Researcher: The target is a thymidylate kinase-like domain-containing protein from Bacillaceae.

Target sequence: MEMIILEGNECCFKSTVASKLNEKLDYPIIKGSSFELAQCNNEELYKHFIEFAKNKNVIMDRFIYSNQVYATLYKDYAILTDTQRKSIEEMVFDKAKVYYLYAPDEVIKKRIKSRGDEYVELDMVSKISEMYEQVMFQSGLKLRMLDTNEMTSDEIVEVILADI

Starting minibinder: MSLIEEMKAALEAAVSNPEARDRFLTLFGKQANMEPDDFLKLLERVLGHNKSKLTDEEIERVRELIEEYGERLRAQ

A model of the two together, with the target as the first chain:
Amino acid sequence: MEMIILEGNECCFKSTVASKLNEKLDYPIIKGSSFELAQCNNEELYKHFIEFAKNKNVIMDRFIYSNQVYATLYKDYAILTDTQRKSIEEMVFDKAKVYYLYAPDEVIKKRIKSRGDEYVELDMVSKISEMYEQVMFQSGLKLRMLDTNEMTSDEIVEVILADI
Amino acid sequence: MSLIEEMKAALEAAVSNPEARDRFLTLFGKQANMEPDDFLKLLERVLGHNKSKLTDEEIERVRELIEEYGERLRAQ
């Protein structure tokens, strides 16, 4: 019984890796995006993450860690408390593995430029990456670091399939 | 003293800025939840995010430590 949690900054292949894992495993993809939850108060947010945590044999495209990252940086989002995050981690401890997909910040910026021209987003790339890494080292779950500048999405999928 | 404990002590000695030093040292509380190569990658990322708080000599020393301990971990 597996919960594959994909976390990471923009342009780090999360959607591509999720899609390829879905094809191989037939596990549904569930989005735990902080932007979709932006209108929730704390109680509603916690309920949503409790419901996500009940899933098994699932690919989570973002989870509680994206909430912490974006709520800390943007201040407009409800944020889970430390106690609520620990409770969610305890619920999923035996089934969940976190895969942090990253790249050097300059690589991410280049990928974003290739996609569009938002200079404000470029200024946030380093802050978001730094916050992900603060959040990821505080996680109570098993964590793998997957460098998308060194590995293709196919190679990343192979590593994840071998690790689960 | 374990390899990880040696690495922690060497990093503590290498980094003079207290904020950057604390960022590096707190990672060692979580290393048991990570494969060694992933822990080394996380250290590299934290170095990159804290370069402005380190001298060029400190940056080079931290990179040397990460490389040395990576080689020693692979030799096990």

Modeller: All structures and outcomes here are computed predictions, untested by experiment.

Researcher: The first trial is p.Met34Asp, in a binder loop where methionine rests against the target's Leu143 and Met145. What happens?

Modeller: A large predicted loss, so the starting design remains the parent. The variant cannot be placed reliably on the target. Putting a charge against two hydrophobic side chains is probably costly.

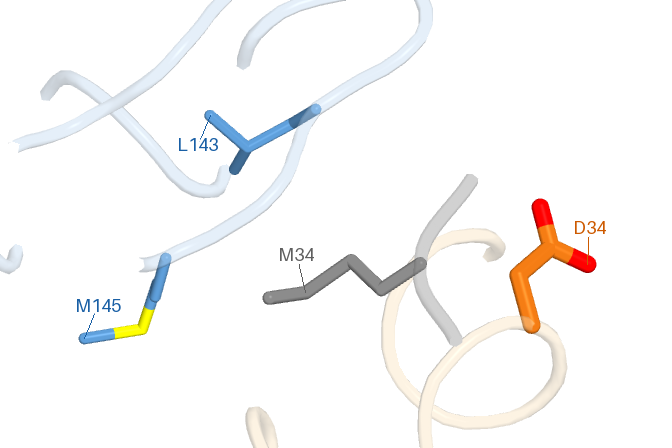
The p.Met34Asp site, with the old side chain gray, the new one orange, and target Leu143 and Met145 blue. Dashes in these pictures mark polar contacts in a single prediction; the discussion ignores those that don't recur across predictions.

Researcher: In the binder's second helix, Leu27 touches target Phe137. What about p.Leu27Pro?

Modeller: The predicted effect is positive, and this becomes the parent. Proline keeps the Phe137 contact, which binder Thr26 and Leu42 now share. Binder Arg23 gains a hydrogen bond to target Gln134, while Glu35 eases away from target Arg144. Proline usually disturbs helices, but here it may adjust the backbone for a closer fit.

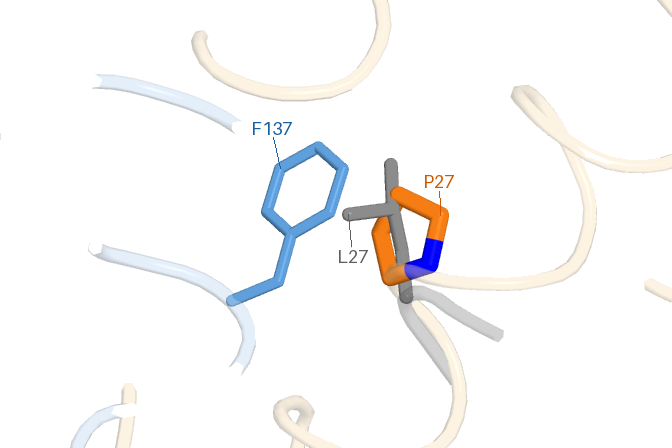
The p.Leu27Pro substitution beside target Phe137.

Researcher: Glu35, in the binder's loop, now only grazes target Arg144. How does p.Glu35Arg fare?

Modeller: It gives a predicted loss and is dropped. The new arginine lies against Arg144, so repulsion between positive charges is a likely cause. Binder Arg23, Lys41 and His49 also lose contacts.

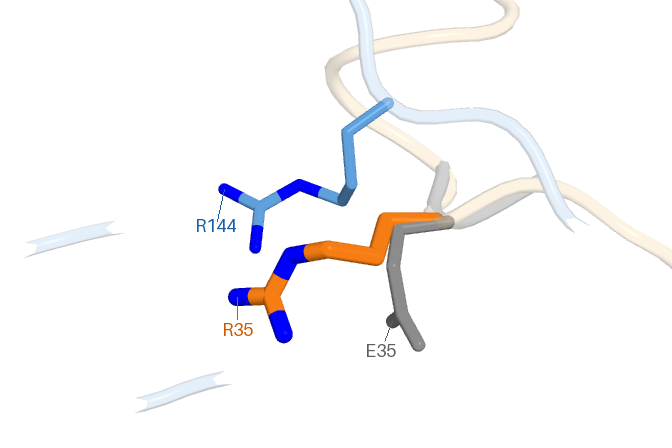
The p.Glu35Arg substitution beside target Arg144.

Researcher: Leu42, in the binder's third helix, meets target Glu133, Phe137 and Met145. What does p.Leu42Ala do?

Modeller: It brings a large predicted gain and joins Pro27 in the parent. Alanine touches only Phe137. Binder Val46 leaves that ring, but Asn33 reaches target Leu141 and Glu35 returns to target Arg144. Less bulk here may let the surrounding interface settle better.

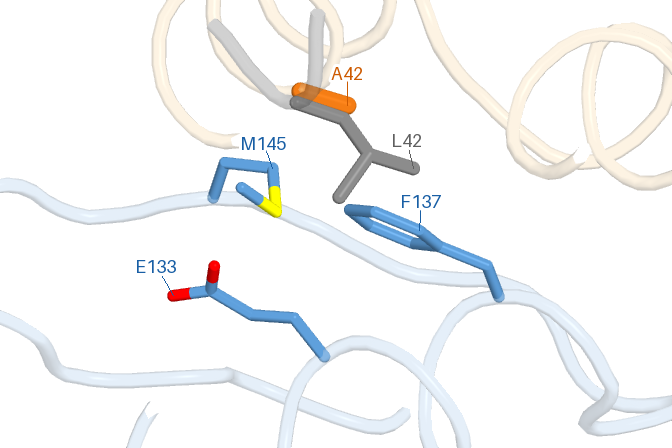
The p.Leu42Ala site with target Glu133, Phe137 and Met145.

Researcher: Further along that helix, His49 contacts target Ser129, Glu130 and Glu133, hydrogen bonding to the last. And p.His49Met?

Modeller: The predicted effect is negative, so histidine stays. Methionine touches the same three residues without the hydrogen bond, and binder Lys41 loses its bond to the target backbone. This polar patch seems to want more than hydrophobic contact.

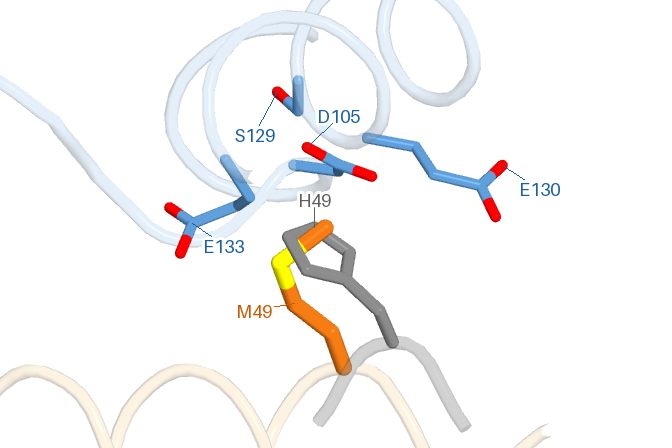
The p.His49Met site with target Asp105, Ser129, Glu130 and Glu133.

Researcher: The parent's Lys41, also in the third helix, lies against target Met145 and hydrogen bonds to its backbone. What follows from p.Lys41Val?

Modeller: A predicted loss. Valine touches target Tyr102 instead, and binder His49 switches its hydrogen bond from target Glu133 to Asp105. A short, nonpolar side chain cannot supply lysine's backbone bond, which probably matters.

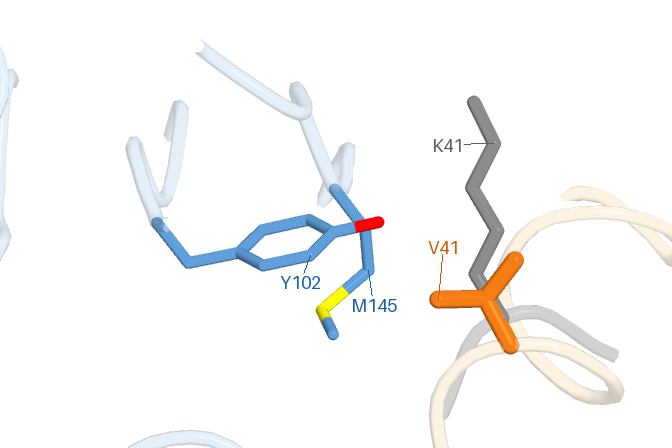
The p.Lys41Val substitution near target Tyr102 and Met145.

Researcher: One turn away, binder Arg45 sits against target Tyr102, forms a salt bridge with Glu133 and hydrogen bonds to the Ala103 backbone. How does p.Arg45Lys compare?

Modeller: The predicted effect is strongly negative. Lysine keeps the salt bridge and Tyr102 contact, and adds target Tyr100, but misses Ala103. Charge alone appears insufficient: arginine's longer, forked side chain can engage both polar partners at once.

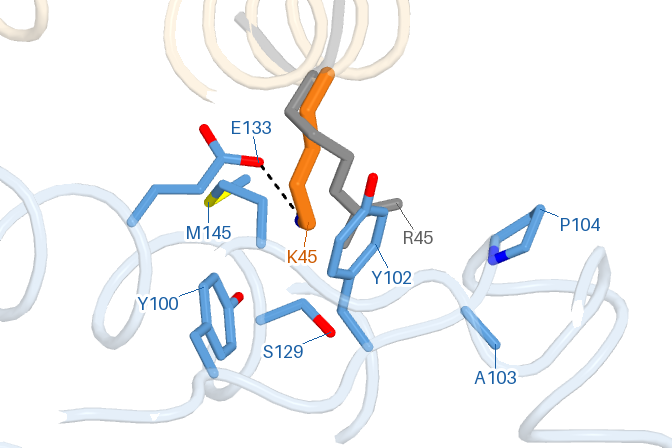
The p.Arg45Lys site with target residues including Tyr100, Tyr102, Ala103 and Glu133.

Researcher: Early in the third helix, binder Asp38 makes a salt bridge with target Arg144 and a hydrogen bond to the Met145 backbone. What about p.Asp38Leu?

Modeller: The predicted loss is large, and no dependable bound arrangement emerges. Leucine has a similar branched shape but can make neither polar interaction, suggesting that these help anchor the binder.

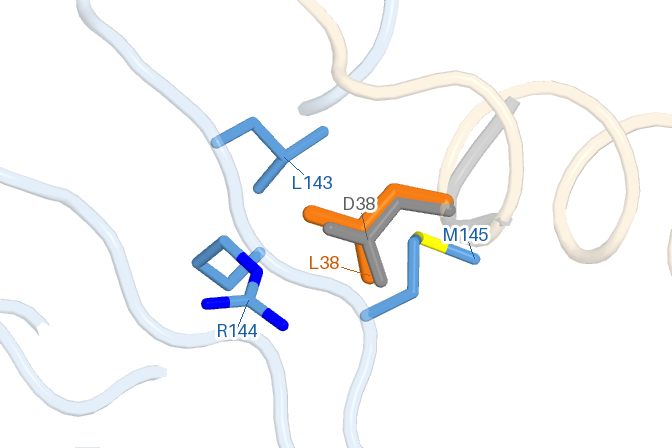
The p.Asp38Leu variant laid onto the parent's pose, with target Leu143, Arg144 and Met145.

Researcher: Back at binder Lys41, with its bond to the target's Met145 backbone, what does p.Lys41Tyr give?

Modeller: A large predicted loss. Tyrosine gives up Met145 and merely brushes target Tyr102, while binder Asn33 leaves target Leu141. The rigid ring presumably cannot follow lysine's flexible path to the backbone.

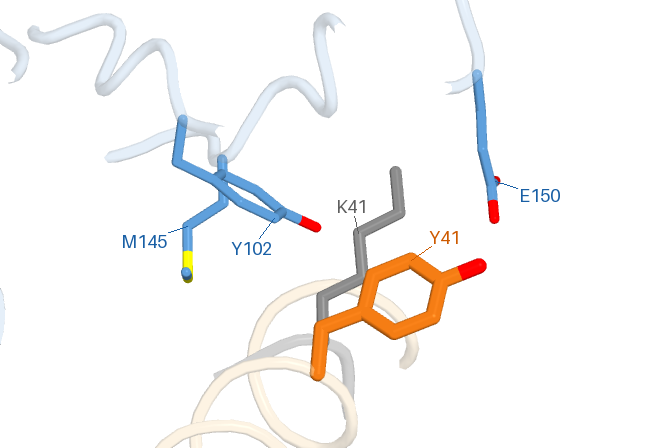
The p.Lys41Tyr site with target Tyr102, Met145 and Glu150.

Researcher: And p.Lys41Glu, reversing the charge on that same partner of target Met145?

Modeller: Its predicted effect is negative, so lysine remains. Glutamate hydrogen bonds to target Tyr102 but sits near the negatively charged Asp147. Repulsion may contribute, though all three replacements share the loss of the Met145 interactions.

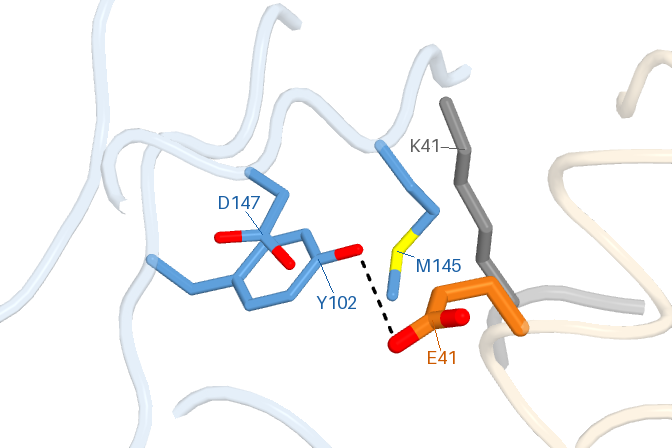
The p.Lys41Glu site with target Tyr102, Met145 and Asp147.

Researcher: Asn33 ends the binder's second helix, touching target Leu141 and pairing backbone to backbone with Leu143. How does p.Asn33Ile turn out?

Modeller: The predicted effect is about neutral, and the parent is kept. Isoleucine only skims target residues Gly140 through Leu143, and binder Lys30 and Met34 lose contacts. Those changes do not explain why the design holds level.

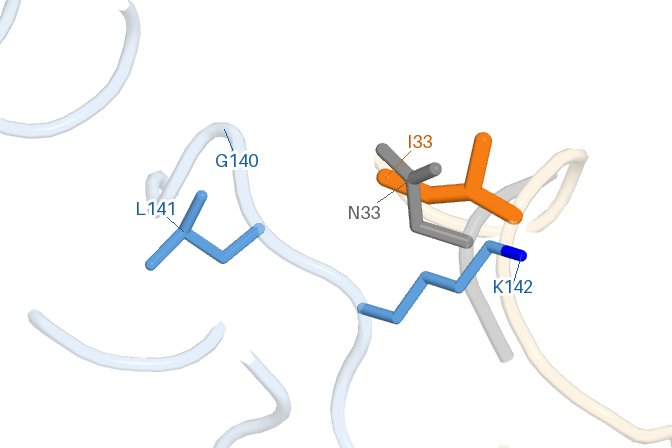
The p.Asn33Ile substitution beside target Gly140, Leu141 and Lys142.

Researcher: Binder Arg45 links target Tyr102, Ala103 and Glu133. What happens with p.Arg45Ile?

Modeller: A large predicted loss follows. Isoleucine still touches Tyr102 and Glu133 but forms neither the salt bridge nor the Ala103 bond. Together with the lysine result, this points to the backbone bond as important.

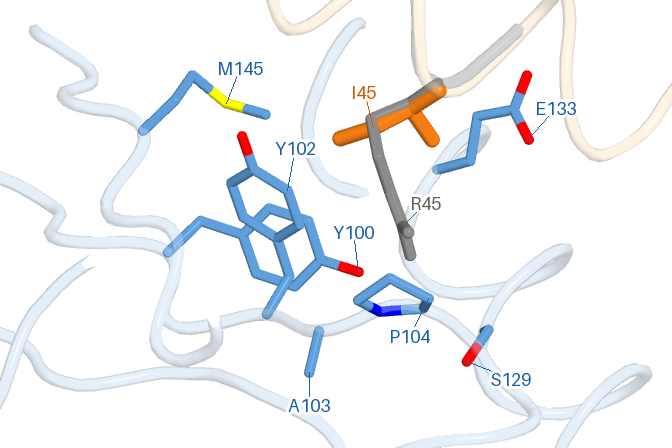
The p.Arg45Ile site with target residues including Tyr102, Ala103 and Glu133.

Researcher: The parent's Ala42 contacts only target Phe137. What about p.Ala42Tyr?

Modeller: The predicted effect is strongly negative. Tyrosine reaches target Glu133, Phe137 and Met145 and hydrogen bonds to the Glu133 backbone, yet binder Thr26, Asn33 and Met34 each lose a contact. As with leucine, a bigger side chain seems to make local contacts at the expense of the wider fit.

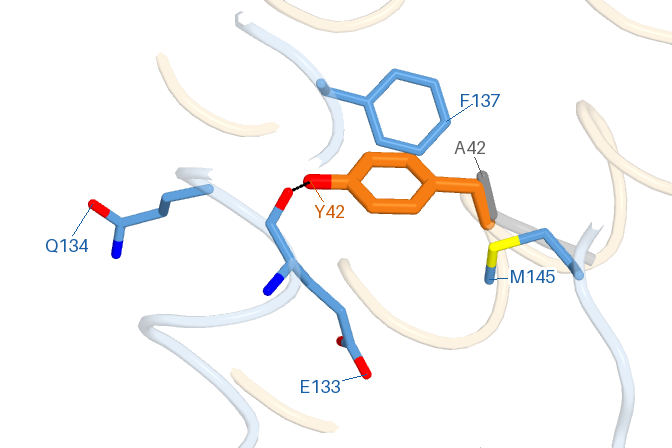
The p.Ala42Tyr site with target Glu133, Gln134, Phe137 and Met145.

Researcher: In the binder's loop, Glu35 rests against target Arg144. What does p.Glu35Tyr do?

Modeller: The prediction is essentially unchanged, and glutamate stays. Tyrosine also lies against Arg144. A negative charge therefore looks dispensable here, although the positive arginine was unfavorable in an earlier parent.

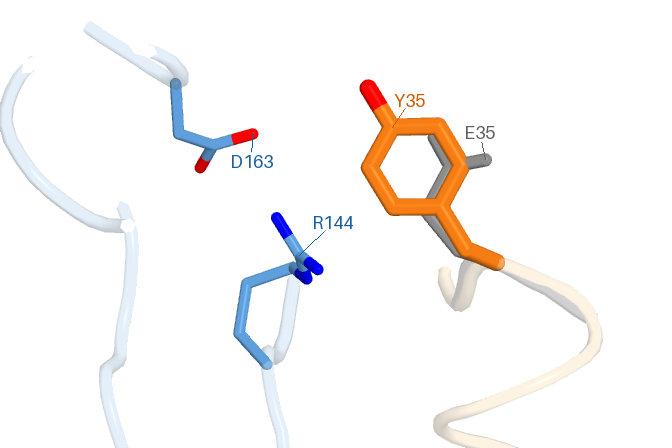
The p.Glu35Tyr site with target Arg144 and Asp163.

Researcher: How about p.Asp38Trp, replacing the binder aspartate that engages target Arg144 and the Met145 backbone?

Modeller: That is a large predicted loss, with no trustworthy placement on the target. Bulk may add to the problem, but tryptophan and leucine both remove the carboxylate, the likelier common cause.

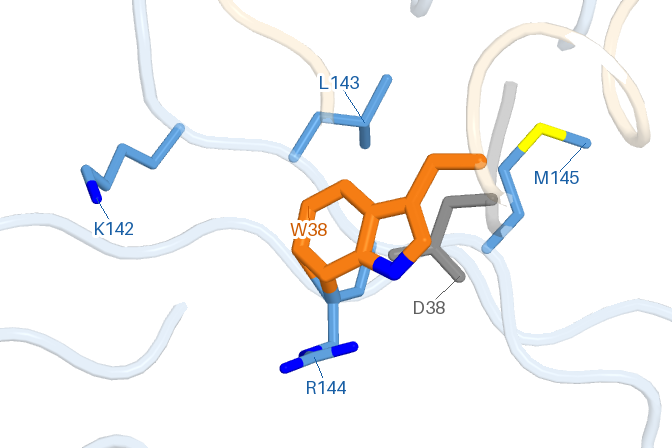
The p.Asp38Trp site with target Lys142, Leu143, Arg144 and Met145.

Researcher: In the second helix, binder Lys30 touches target Phe137, Ser139 and Leu143, and hydrogen bonds to the backbones of Ser139 and Leu141. What comes of p.Lys30Asn?

Modeller: A predicted gain, so Asn30 enters the parent. It keeps the Ser139 bond and touches target Gln138, giving up lysine's other contacts. Binder Thr26 also reaches Gln138 and Val46 regains Phe137, while Met34 loses target Met145 and Glu35 loses Arg144. The shorter polar side chain may seat the helices better around Phe137, though the contacts are mixed evidence.

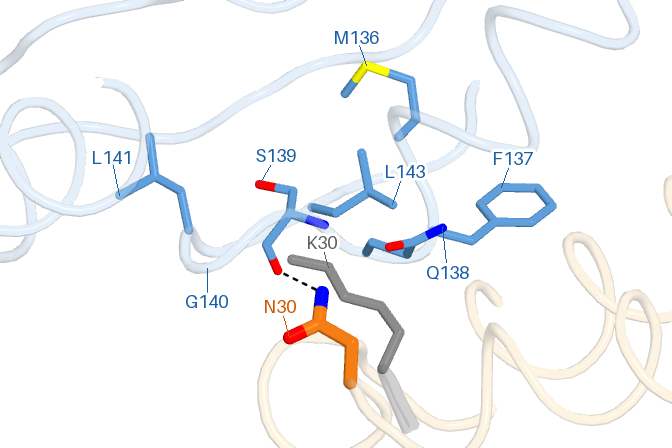
The p.Lys30Asn site with target residues including Phe137, Gln138, Ser139 and Leu141.

Researcher: In this parent, His49 lies against target Ser129 and Glu130 and hydrogen bonds to Glu133. And p.His49Asn?

Modeller: The predicted effect is negative, so histidine is retained. Asparagine keeps the hydrogen bond but loses Ser129 and Glu130, and binder Arg45 loses its salt bridge to Glu133. Methionine offers the packing and asparagine the bond, whereas histidine probably suits the site by providing both.

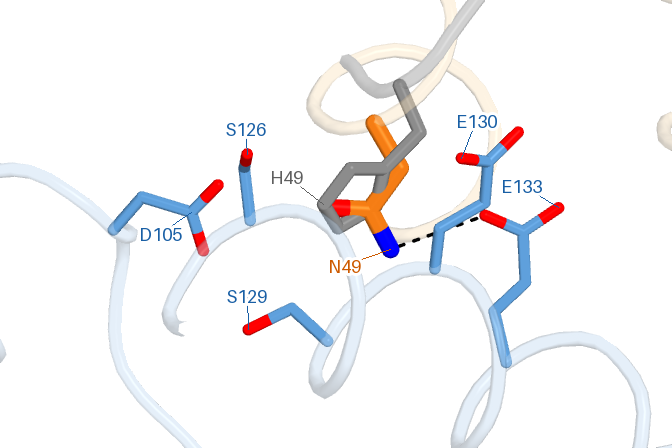
The p.His49Asn site with target residues including Ser129, Glu130 and Glu133.

Researcher: Which design is best overall?

Modeller: The one carrying p.Leu27Pro + p.Lys30Asn + p.Leu42Ala, a large predicted gain over the start, with a confidently modelled interface.

Final sequence: MSLIEEMKAALEAAVSNPEARDRFLTPFGNQANMEPDDFLKALERVLGHNKSKLTDEEIERVRELIEEYGERLRAQ

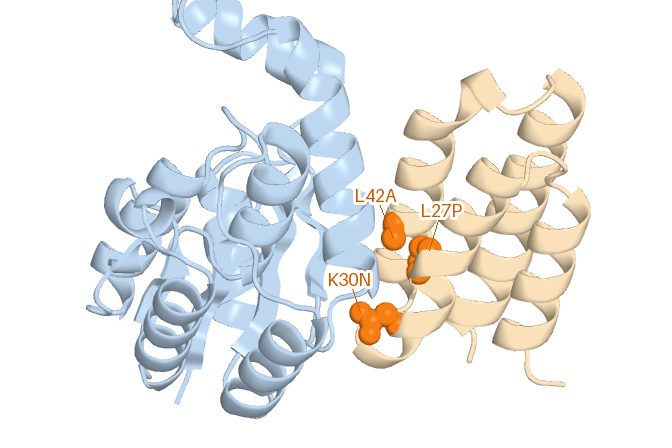
The final complex, with the target pale blue, the binder pale orange, and side chains that differ from the start as orange spheres.

Researcher: What does this target want from a binder?

Modeller: The predictions favor polar side chains on the third helix that reach the target's backbone: Asp38 and Lys41 to Met145, and Arg45 to Ala103. Asp38 and Arg45 also pair with the target's charged Arg144 and Glu133, and His49 adds both packing and a hydrogen bond.

Around target Phe137, they favor compact binder residues: proline at 27, asparagine at 30 and especially alanine at 42. In the loop, they prefer hydrophobic methionine to aspartate at 34, against target Leu143, while tyrosine at 35 and isoleucine at nearby 33 are tolerated.

They argue against bulk at 42, like charges near target Arg144 or Asp147, and giving up the third helix's backbone bonds, even through a substitution as mild as arginine to lysine.